A phenylalanine on a loop of glutathione S-transferase from Leotiomyceta lay against the third helix of a 68-residue minibinder, in a site it shared with several arginines and the target's C-terminal stretch. Every structure and binding outcome here was computed, and none was measured.

Target sequence: MSSTSKLPLKLWYSPGACSIAAHITLLEAGLQPELIRIEFADMTEEFARLNPKRKVPVLAVGDQVITEMPAILTAISSLSPDRKLMGKDTLETVRAYEWLNYLSGTLHGQGYGGLWRPGRFVNDASVYPLVKEKARQTIKDCYTFIDGKLKEANTAYSVGDSFTGVDAFLLVFYLWGIRIKIDMDAGYPSYAALAHKLLERESVIAGRKVHVRMTQEIVG

Starting binder, the first lead: GYTEEDLAWIREQIAAVKDDPEASLAFAEALLEEVERQGDGDLNQRRIFITKLAIAAAQEEIVFLRLI

Here is the predicted structure of the unmutated complex.
């Protein structure tokens, strides 16, 4: 008898955001969340009360609201422990956590935060181009590190030989690299090989259908 | 819907601001007001429609940027 078959799961998301990694990981866990798309009209005090950091993803498990991608992926793994979504053993779990801290802090926070939200780093908007240029270098340095780490590990996935939430998060940054016009396949072949394999997974195909961006079609 | 000509028209209108979704939104809102003021005909109704889509697309991108 499943004790969690009726536990409410809600995922707040925005198309194009890293929240797709949480969605993919939930699907890999065999879980079906209620998906709540954040609309422009919903950028209100109501959402800020739910998540004072004003970021996605946000996962609710029953009445527990969880923020920060590493915490969310850990929570999803704990809901389906047989799926080993944070590694097969203690060492792999530590390696997953190591990856998640690097991805969340360095690549996302310093790299993409600087590129897309330079105002988080300086008050003077006239300096934004300098912050963005440095951020692009940080992103490329991170991609070089990621590619080397994947090549050296020579495993089927980023953490050992089975899919984890780390792979879902890595896929987001691979796609973001393409979005910012980096030739990811030429520059980072081990990372690209992982990403291409991930793109064939049912969870990724399903997640990407939900997270389709309308801005790509109109604004370009 | 809309055609490639409609998409080309709206892209030309917002080309200078397309990399800044808040500027794109402000411009598209002003453009919608102007196009609605021009009034009648099938071409103008198509331009109203595609301009509203551009507003929605800019809004989606703004949400993304505020929430990353």
């Amino acid at each position: 008898m499943s004790s969690t078959s009726k536990l409410p799961l809600k995922l707040w998301y925005s198309p194009g955001a890293c929240s797709i990694a949480a969605h993919i990981t939930l699907l890999e866990a065999g879980l079906q969340p209620e998906l709540i798309r954040i609309e422009f009209a919903d950028m209100t005090e109501e959402f800020a009360r739910l998540n004072p950091k004003r970021k996605v993803p946000v996962l609710a498990v029953g009445d527990q609201v969880i923020t920060e991608m590493p915490a969310i992926l850990t929570a999803i793994s704990s809901l389906s422990p047989d799926r080993k979504l944070m590694g097969k053993d203690t060492l792999e779990t530590v390696r997953a956590y190591e990856w998640l801290n690097y991805l969340s802090g360095t690549l996302h926070g310093q790299g993409y935060g600087g590129l897309w939200r330079p105002g988080r780093f300086v008050n003077d908007a006239s300096v934004y181009p300098l912050v963005k240029e440095k951020a692009r270098q940080t992103i490329k340095d991170c991609y070089t590190f990621i590619d080397g780490k994947l090549k050296e590990a020579n495993t089927a996935y980023s953490v050992g030989d089975s899919f984890t939430g780390v792979d879902a998060f890595l896929l987001v940054f691979y796609l973001w690299g393409i979005r910012i016009k980096i030739d990811m396949d030429a520059g980072y072949p081990s990372y690209a090989a992982l990403a291409h394999k991930l793109l064939e997974r049912e969870s990724v195909i399903a997640g990407r259908k939900v997270h389709v961006r309308m801005t790509q079609e109109i604004v370009g | 819907g809309y055609t490639e000509e409609d998409l080309a028209w709206i892209r030309e209108q917002i080309a200078a601001v397309k990399d800044d979704p808040e500027a794109s939104l402000a411009f598209a809102e002003a453009l919608l007001e102007e196009v609605e003021r021009q009034g009648d005909g099938d071409l103008n109704q198509r331009r109203i429609f595609i301009t509203k889509l551009a507003i929605a697309a800019a809004q989606e991108e703004i949400v993304f940027l505020r929430l990353i």

The first design was A58->T + E60->W, both in binder helix 3. A58 only grazed the target's T215, while E60 formed a salt bridge with the target's R37, hydrogen-bonded to the M214 backbone and lay against P15 and M214. I'd call the pair a predicted loser for binding. No reliable pose emerged. Tryptophan is bulky and cannot pair with an arginine's charge, a plausible cause, though the two edits were not separated.

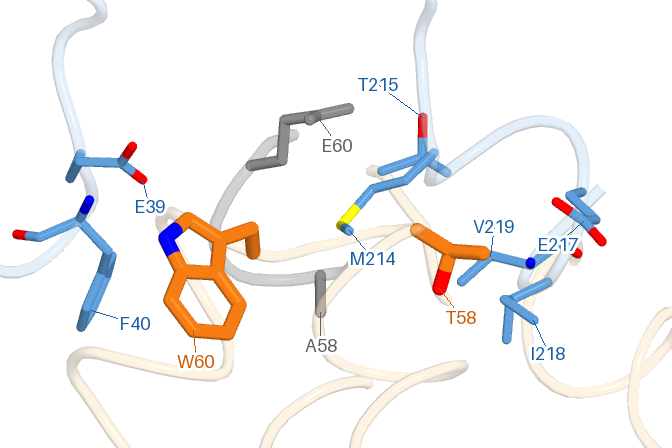
E60->W + A58->T is overlaid on the lead's pose near target F40, M214 and T215, with old side chains gray, new ones orange and target residues blue. These views use one predicted model apiece and draw its polar contacts as dashes; only those that persist from model to model count as bonds in the text.

Y2->N changed the binder's N-terminal loop, where the tyrosine hydrogen-bonded to the target's E217. In the modelled complex, this was an affinity-reducing change. The binder could not be placed with confidence. Asparagine can donate a hydrogen bond too, but it was probably too short to reach the same partner.

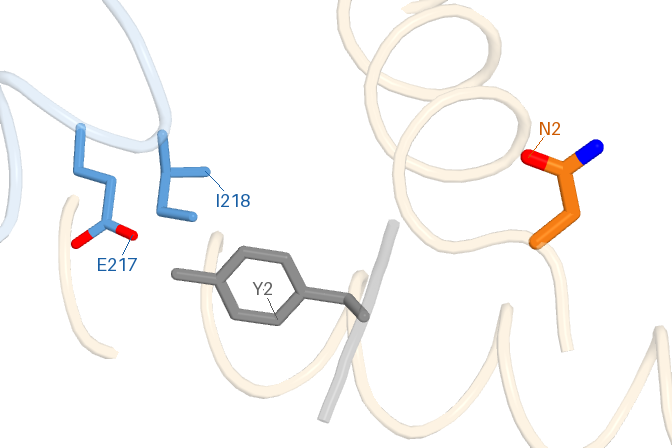
Y2->N is overlaid on the lead's pose beside target E217 and I218.

R66->E reversed a charge at the end of helix 3, where the arginine touched the target's M43 and hydrogen-bonded through its backbone to R117. Carrying this edit, the binder was predicted to hold about as well as the current lead, and the edit was not kept. E66 preserved the backbone bond, touched the target's T44 and made a salt bridge with R54. Binder L7 and L53 picked up the target's I218, but binder L25, Q59 and I62 let go of F40, so gains and losses may have cancelled.

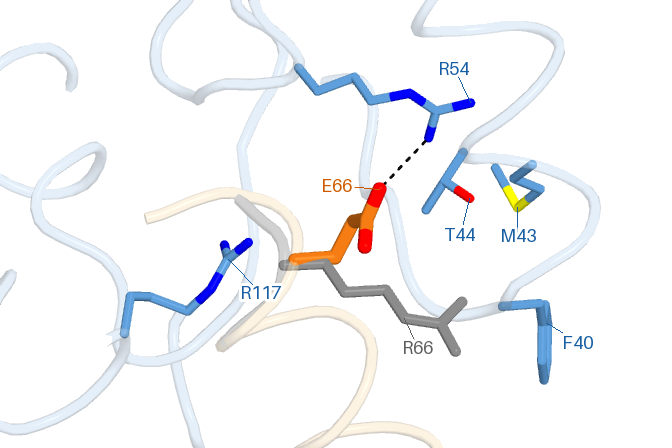
R66->E is shown with target M43, T44, R54 and R117.

F64->S + L67->D replaced two large hydrophobic residues. F64, in helix 3, sat against the target's G16, A17, W116, W176 and R179. L67, in the binder's tail, lay among the target's I38, M43, F47, R54, K55 and V56, with a backbone hydrogen bond to V56. The computed annotation for the pair was affinity-reducing, and no dependable pose was found. Serine would leave the space beside the tryptophans empty, and aspartate would bring charge into a largely greasy patch. Either could have been responsible.

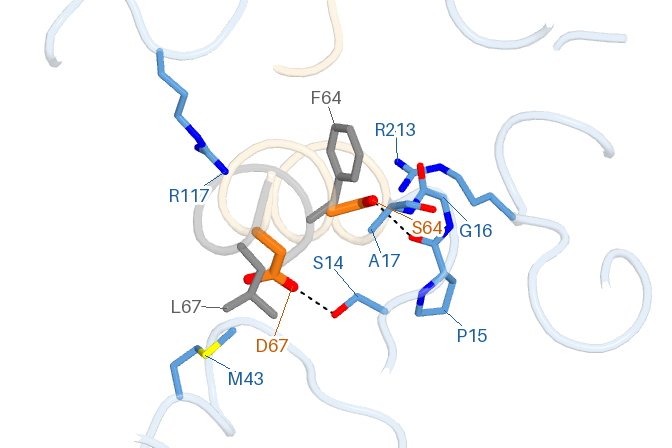
L67->D + F64->S is shown with target G16, A17, M43 and R117.

Y2->I + F64->M + R66->M + I68->F touched both ends of the binder. Y2 held the target's E217, F64 lay by W116 and W176, and R66 met M43 and R117. The terminal I68 rested on the target's W116 and R117 and made a backbone hydrogen bond to R120. I'd expect this set to be a loser for binding. Its pose was uncertain. Losing the tyrosine's hydroxyl or the ring at position 64 could have mattered, but no single edit could be blamed.

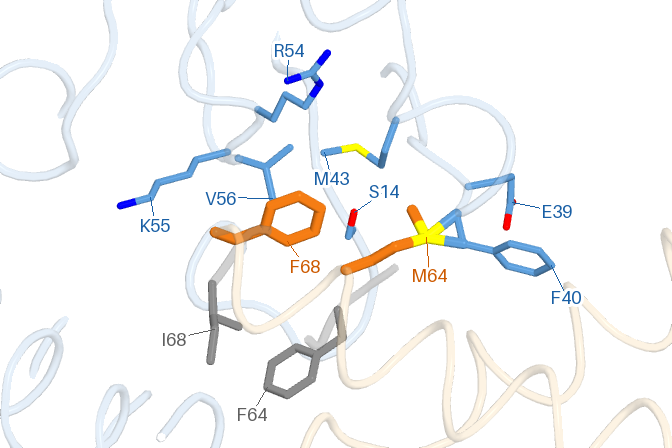
The I68->F and F64->M edits are shown with target F40, M43, R54 and V56.

E60->L altered only the glutamate that paired with the target's R37 and bonded to the M214 backbone. For the binder in complex, it was a change predicted to reduce affinity. The model gave no trustworthy placement. Leucine is close to glutamate in size, so the missing carboxylate was a likelier cause than crowding, and the same loss would account for the tryptophan result.

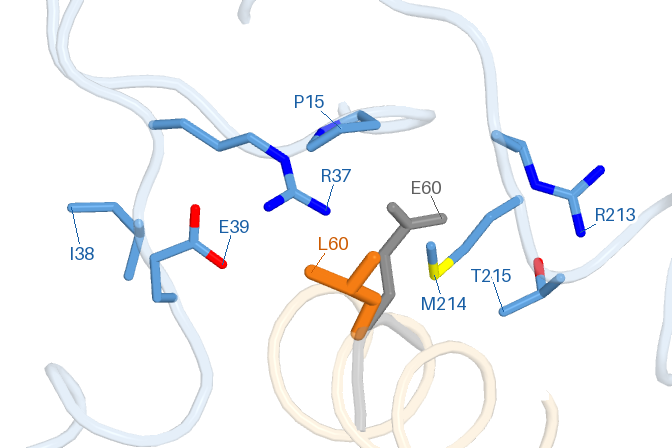
E60->L is overlaid on the lead's pose among target P15, R37 and M214.

V63->H changed a helix 3 valine nestled against the target's I38, F40 and M43. With histidine there, the modelled interaction was weaker than that of the current lead. No pose was convincing. A rigid, polar ring may have fitted poorly among those hydrophobic side chains.

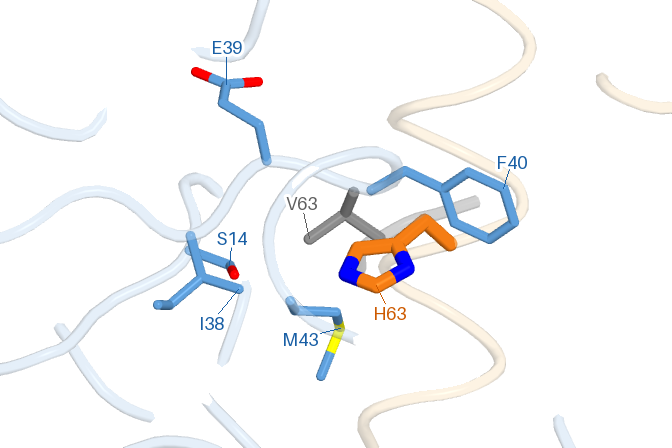
V63->H is shown with target I38, F40 and M43.

E61->M replaced the helix 3 glutamate that made salt bridges with the target's R179 and R213 and touched T215. The prediction marked it as affinity-reducing and left the binder's position unresolved. Methionine has the reach of glutamate but no charge, so both arginines presumably lost their partner.

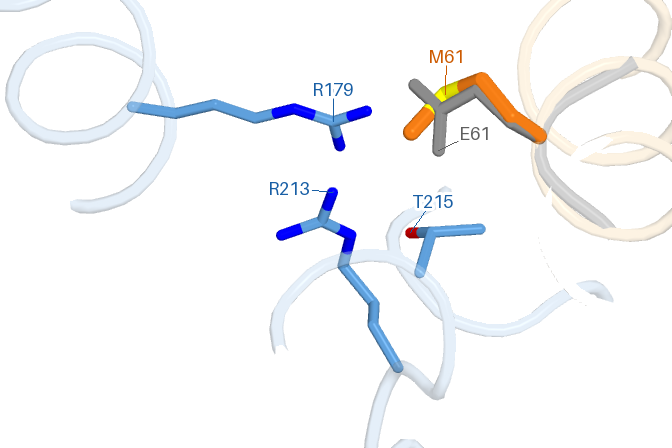
E61->M is overlaid on the lead's pose beside target R179, R213 and T215.

V63->L returned to the valine facing the target's I38, F40 and M43. I'd call it neutral for predicted binding, and the lead stayed as it was. L63 touched the target's I38, E39 and M43 but not F40. Binder L7 and L53 reached the target's I218 and binder E60 met R213, while binder L67 lost R54. The site seemed to accommodate a somewhat larger aliphatic side chain without rewarding it.

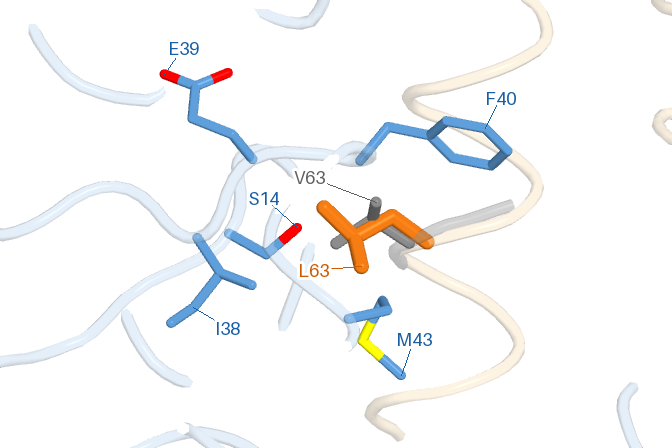
V63->L is shown with target I38, E39, F40 and M43.

E61->L put a branched hydrocarbon in place of the glutamate between the target's R179 and R213. In the computed complex, this variant lowered affinity. It too lacked a credible pose. Two differently shaped nonpolar residues had now fared alike here, which suggested that the charge was what counted.

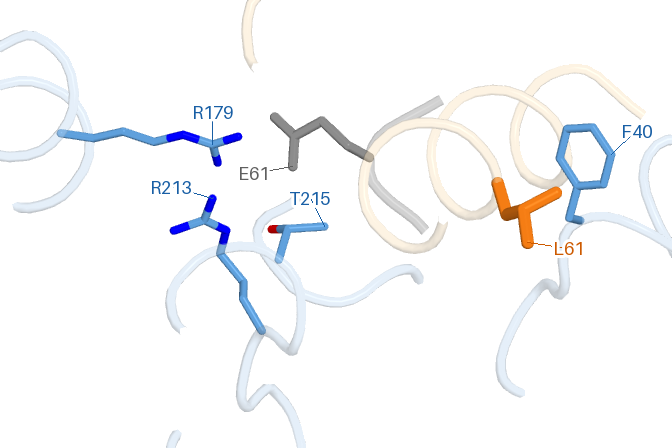
E61->L is overlaid on the lead's pose near target R179, R213 and T215.

Y2->R + I14->V + A56->W + V63->S spread across the interface. Y2 bonded to the target's E217, I14 in helix 1 just brushed V219, A56 in helix 3 rested on M214, and V63 faced I38, F40 and M43. Carrying these edits, the binder was expected to bind more weakly than the current lead. No firm pose came out. The lost tyrosine, the bulk of tryptophan and the smallness of serine were all possible causes, and this design could not tell them apart.

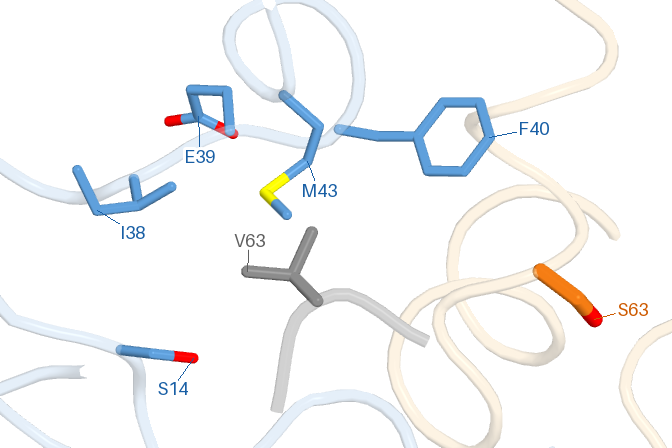
The V63->S edit is overlaid on the lead's pose beside target I38, F40 and M43.

Q59->K + L67->A changed a helix 3 glutamine lying on the target's F40 and the tail leucine in the patch around I38, M43 and F47. The computed annotation was affinity-neutral, and neither edit was carried forward. K59 still lay on F40, while A67 kept only the backbone bond to the target's V56. Binder L7 and L53 again gained the target's I218, and binder E60 gained R213. The leucine's extensive packing thus appeared dispensable, at least alongside K59. That pointed to the missing F64 ring or the added charge as the trouble in F64->S + L67->D.

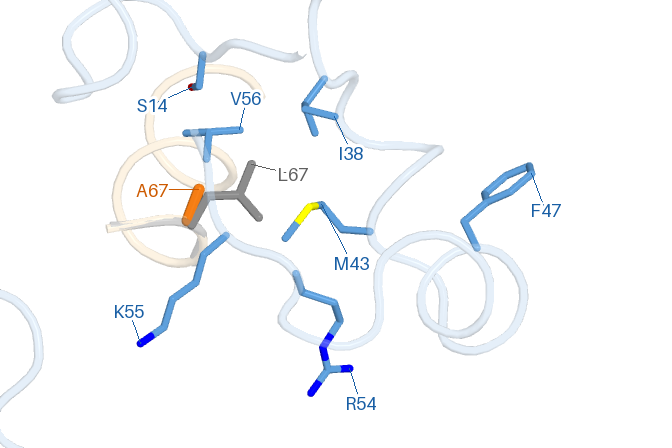
The L67->A edit is shown with target I38, M43, F47 and V56.

I14->V, on its own, shortened the helix 1 residue that skimmed the target's V219. I'd call it a predicted winner for binding, and it became the current lead. V14 made proper contact with V219, and binder Y2, L7 and L53 all settled on the target's I218. The smaller side chain may have let the target's C-terminal stretch sit closer, although the L7 and L53 contacts had also appeared in neutral designs. The other edits in the earlier combination had apparently masked this benefit.

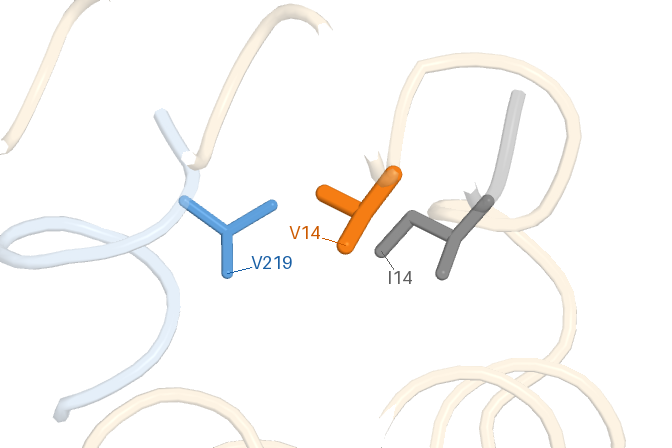
I14->V is shown beside target V219.

G41->S + A56->R + V63->T + I68->P was built on that lead. G41 sat in a binder loop without steady target contact, and A56 rested on the target's M214. V63 faced the target's I38, F40 and M43, and I68 lay on W116 and R117 with its backbone bonded to R120. In the modelled complex, the set was affinity-enhancing, and it became the current lead.

The pose shifted. S41 still had no steady contact, R56 stayed on the target's M214, T63 met F40 and A41, and P68 retained only the bond to R120. Binder D19 gained a salt bridge with the target's K181, and binder F64 reached F40. Against that, binder Q59 left F40, and binder E60 lost its packing on P15 and M214 and came near the target's like-charged E39. Threonine's valine-like shape may have suited position 63, but the gain could be assigned only to the whole set.

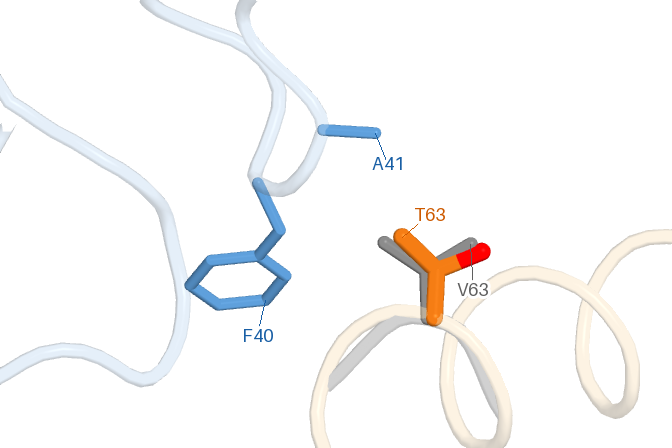
The V63->T edit is shown beside target F40 and A41, with the old binder laid onto the new pose.

S24->Q lengthened a helix 2 residue that had no lasting contact with the target. With it, the binder's predicted interaction was stronger than that of the current lead, which it replaced. Q24 only just reached the target's V219. Binder A57 and E61 gained packing against the target's T215, while A57 lost a backbone hydrogen bond to it. Such small changes did not clearly explain the gain, though glutamine's greater preference for helices may have helped.

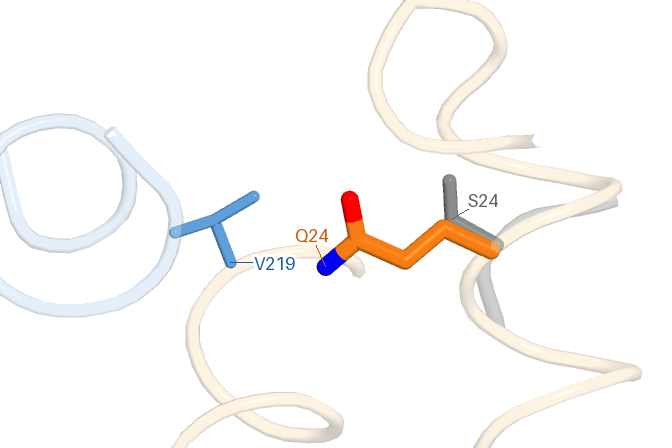
S24->Q is shown beside target V219.

A16->D + F49->Y changed a binder loop residue and a helix 3 residue, neither in steady contact with the target. The computed annotation was affinity-enhancing, and both edits were kept. Neither new side chain made a steady contact either, so the interface offered no explanation.

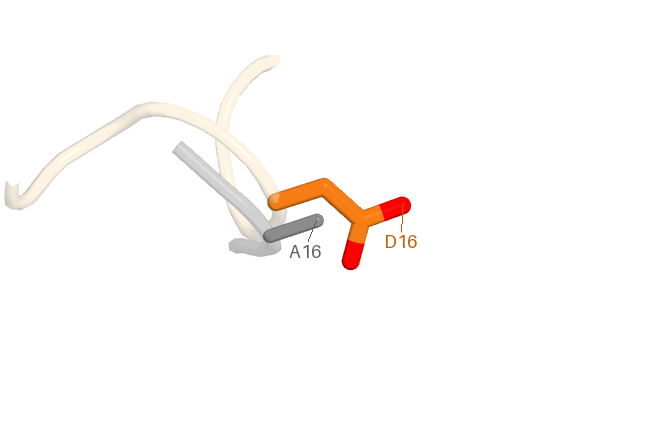
The A16->D edit is shown with no target residue close enough to draw.

That design was the best overall, with a confidently modelled interface and predicted binding far better than at the start. It carried I14->V + A16->D + S24->Q + G41->S + F49->Y + A56->R + V63->T + I68->P.

Final binder: GYTEEDLAWIREQVADVKDDPEAQLAFAEALLEEVERQGDSDLNQRRIYITKLAIRAAQEEITFLRLP

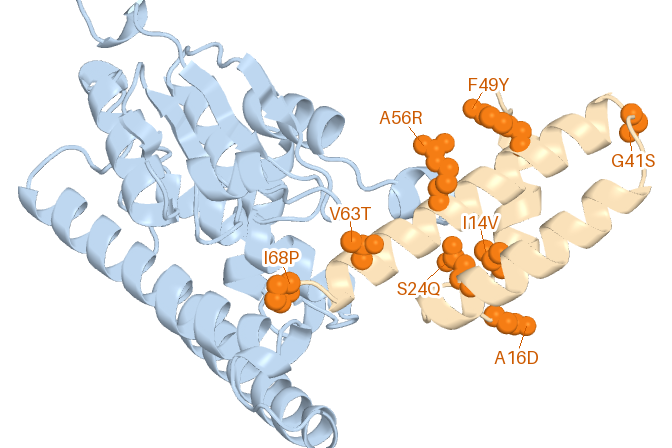
The final complex is shown with the target pale blue, the binder pale orange and the side chains that differ from the start as orange spheres.

Overall, the predictions favored acidic side chains at binder positions 60 and 61, with E60 facing the target's R37 and M214 backbone and E61 facing R179 and R213. They favored tyrosine at position 2 for the target's E217, and valine at position 14 for V219. In the final model, binder L7, R11, I50 and L53 gathered around the target's I218, R11 bonded to the backbone of that stretch, and binder D19 paired with K181, though none of these was edited.

On the target's F40 side, the predictions favored a modestly sized residue at binder position 63: valine, leucine or, with its accompanying edits, threonine. Binder F64, against the target's F40, W116, R117 and R179, looked worth keeping, although it was never changed alone. Positions 66 to 68 accepted some very different side chains. The edits to avoid, by these predictions, were nonpolar replacements for either glutamate, asparagine at position 2 and histidine at position 63.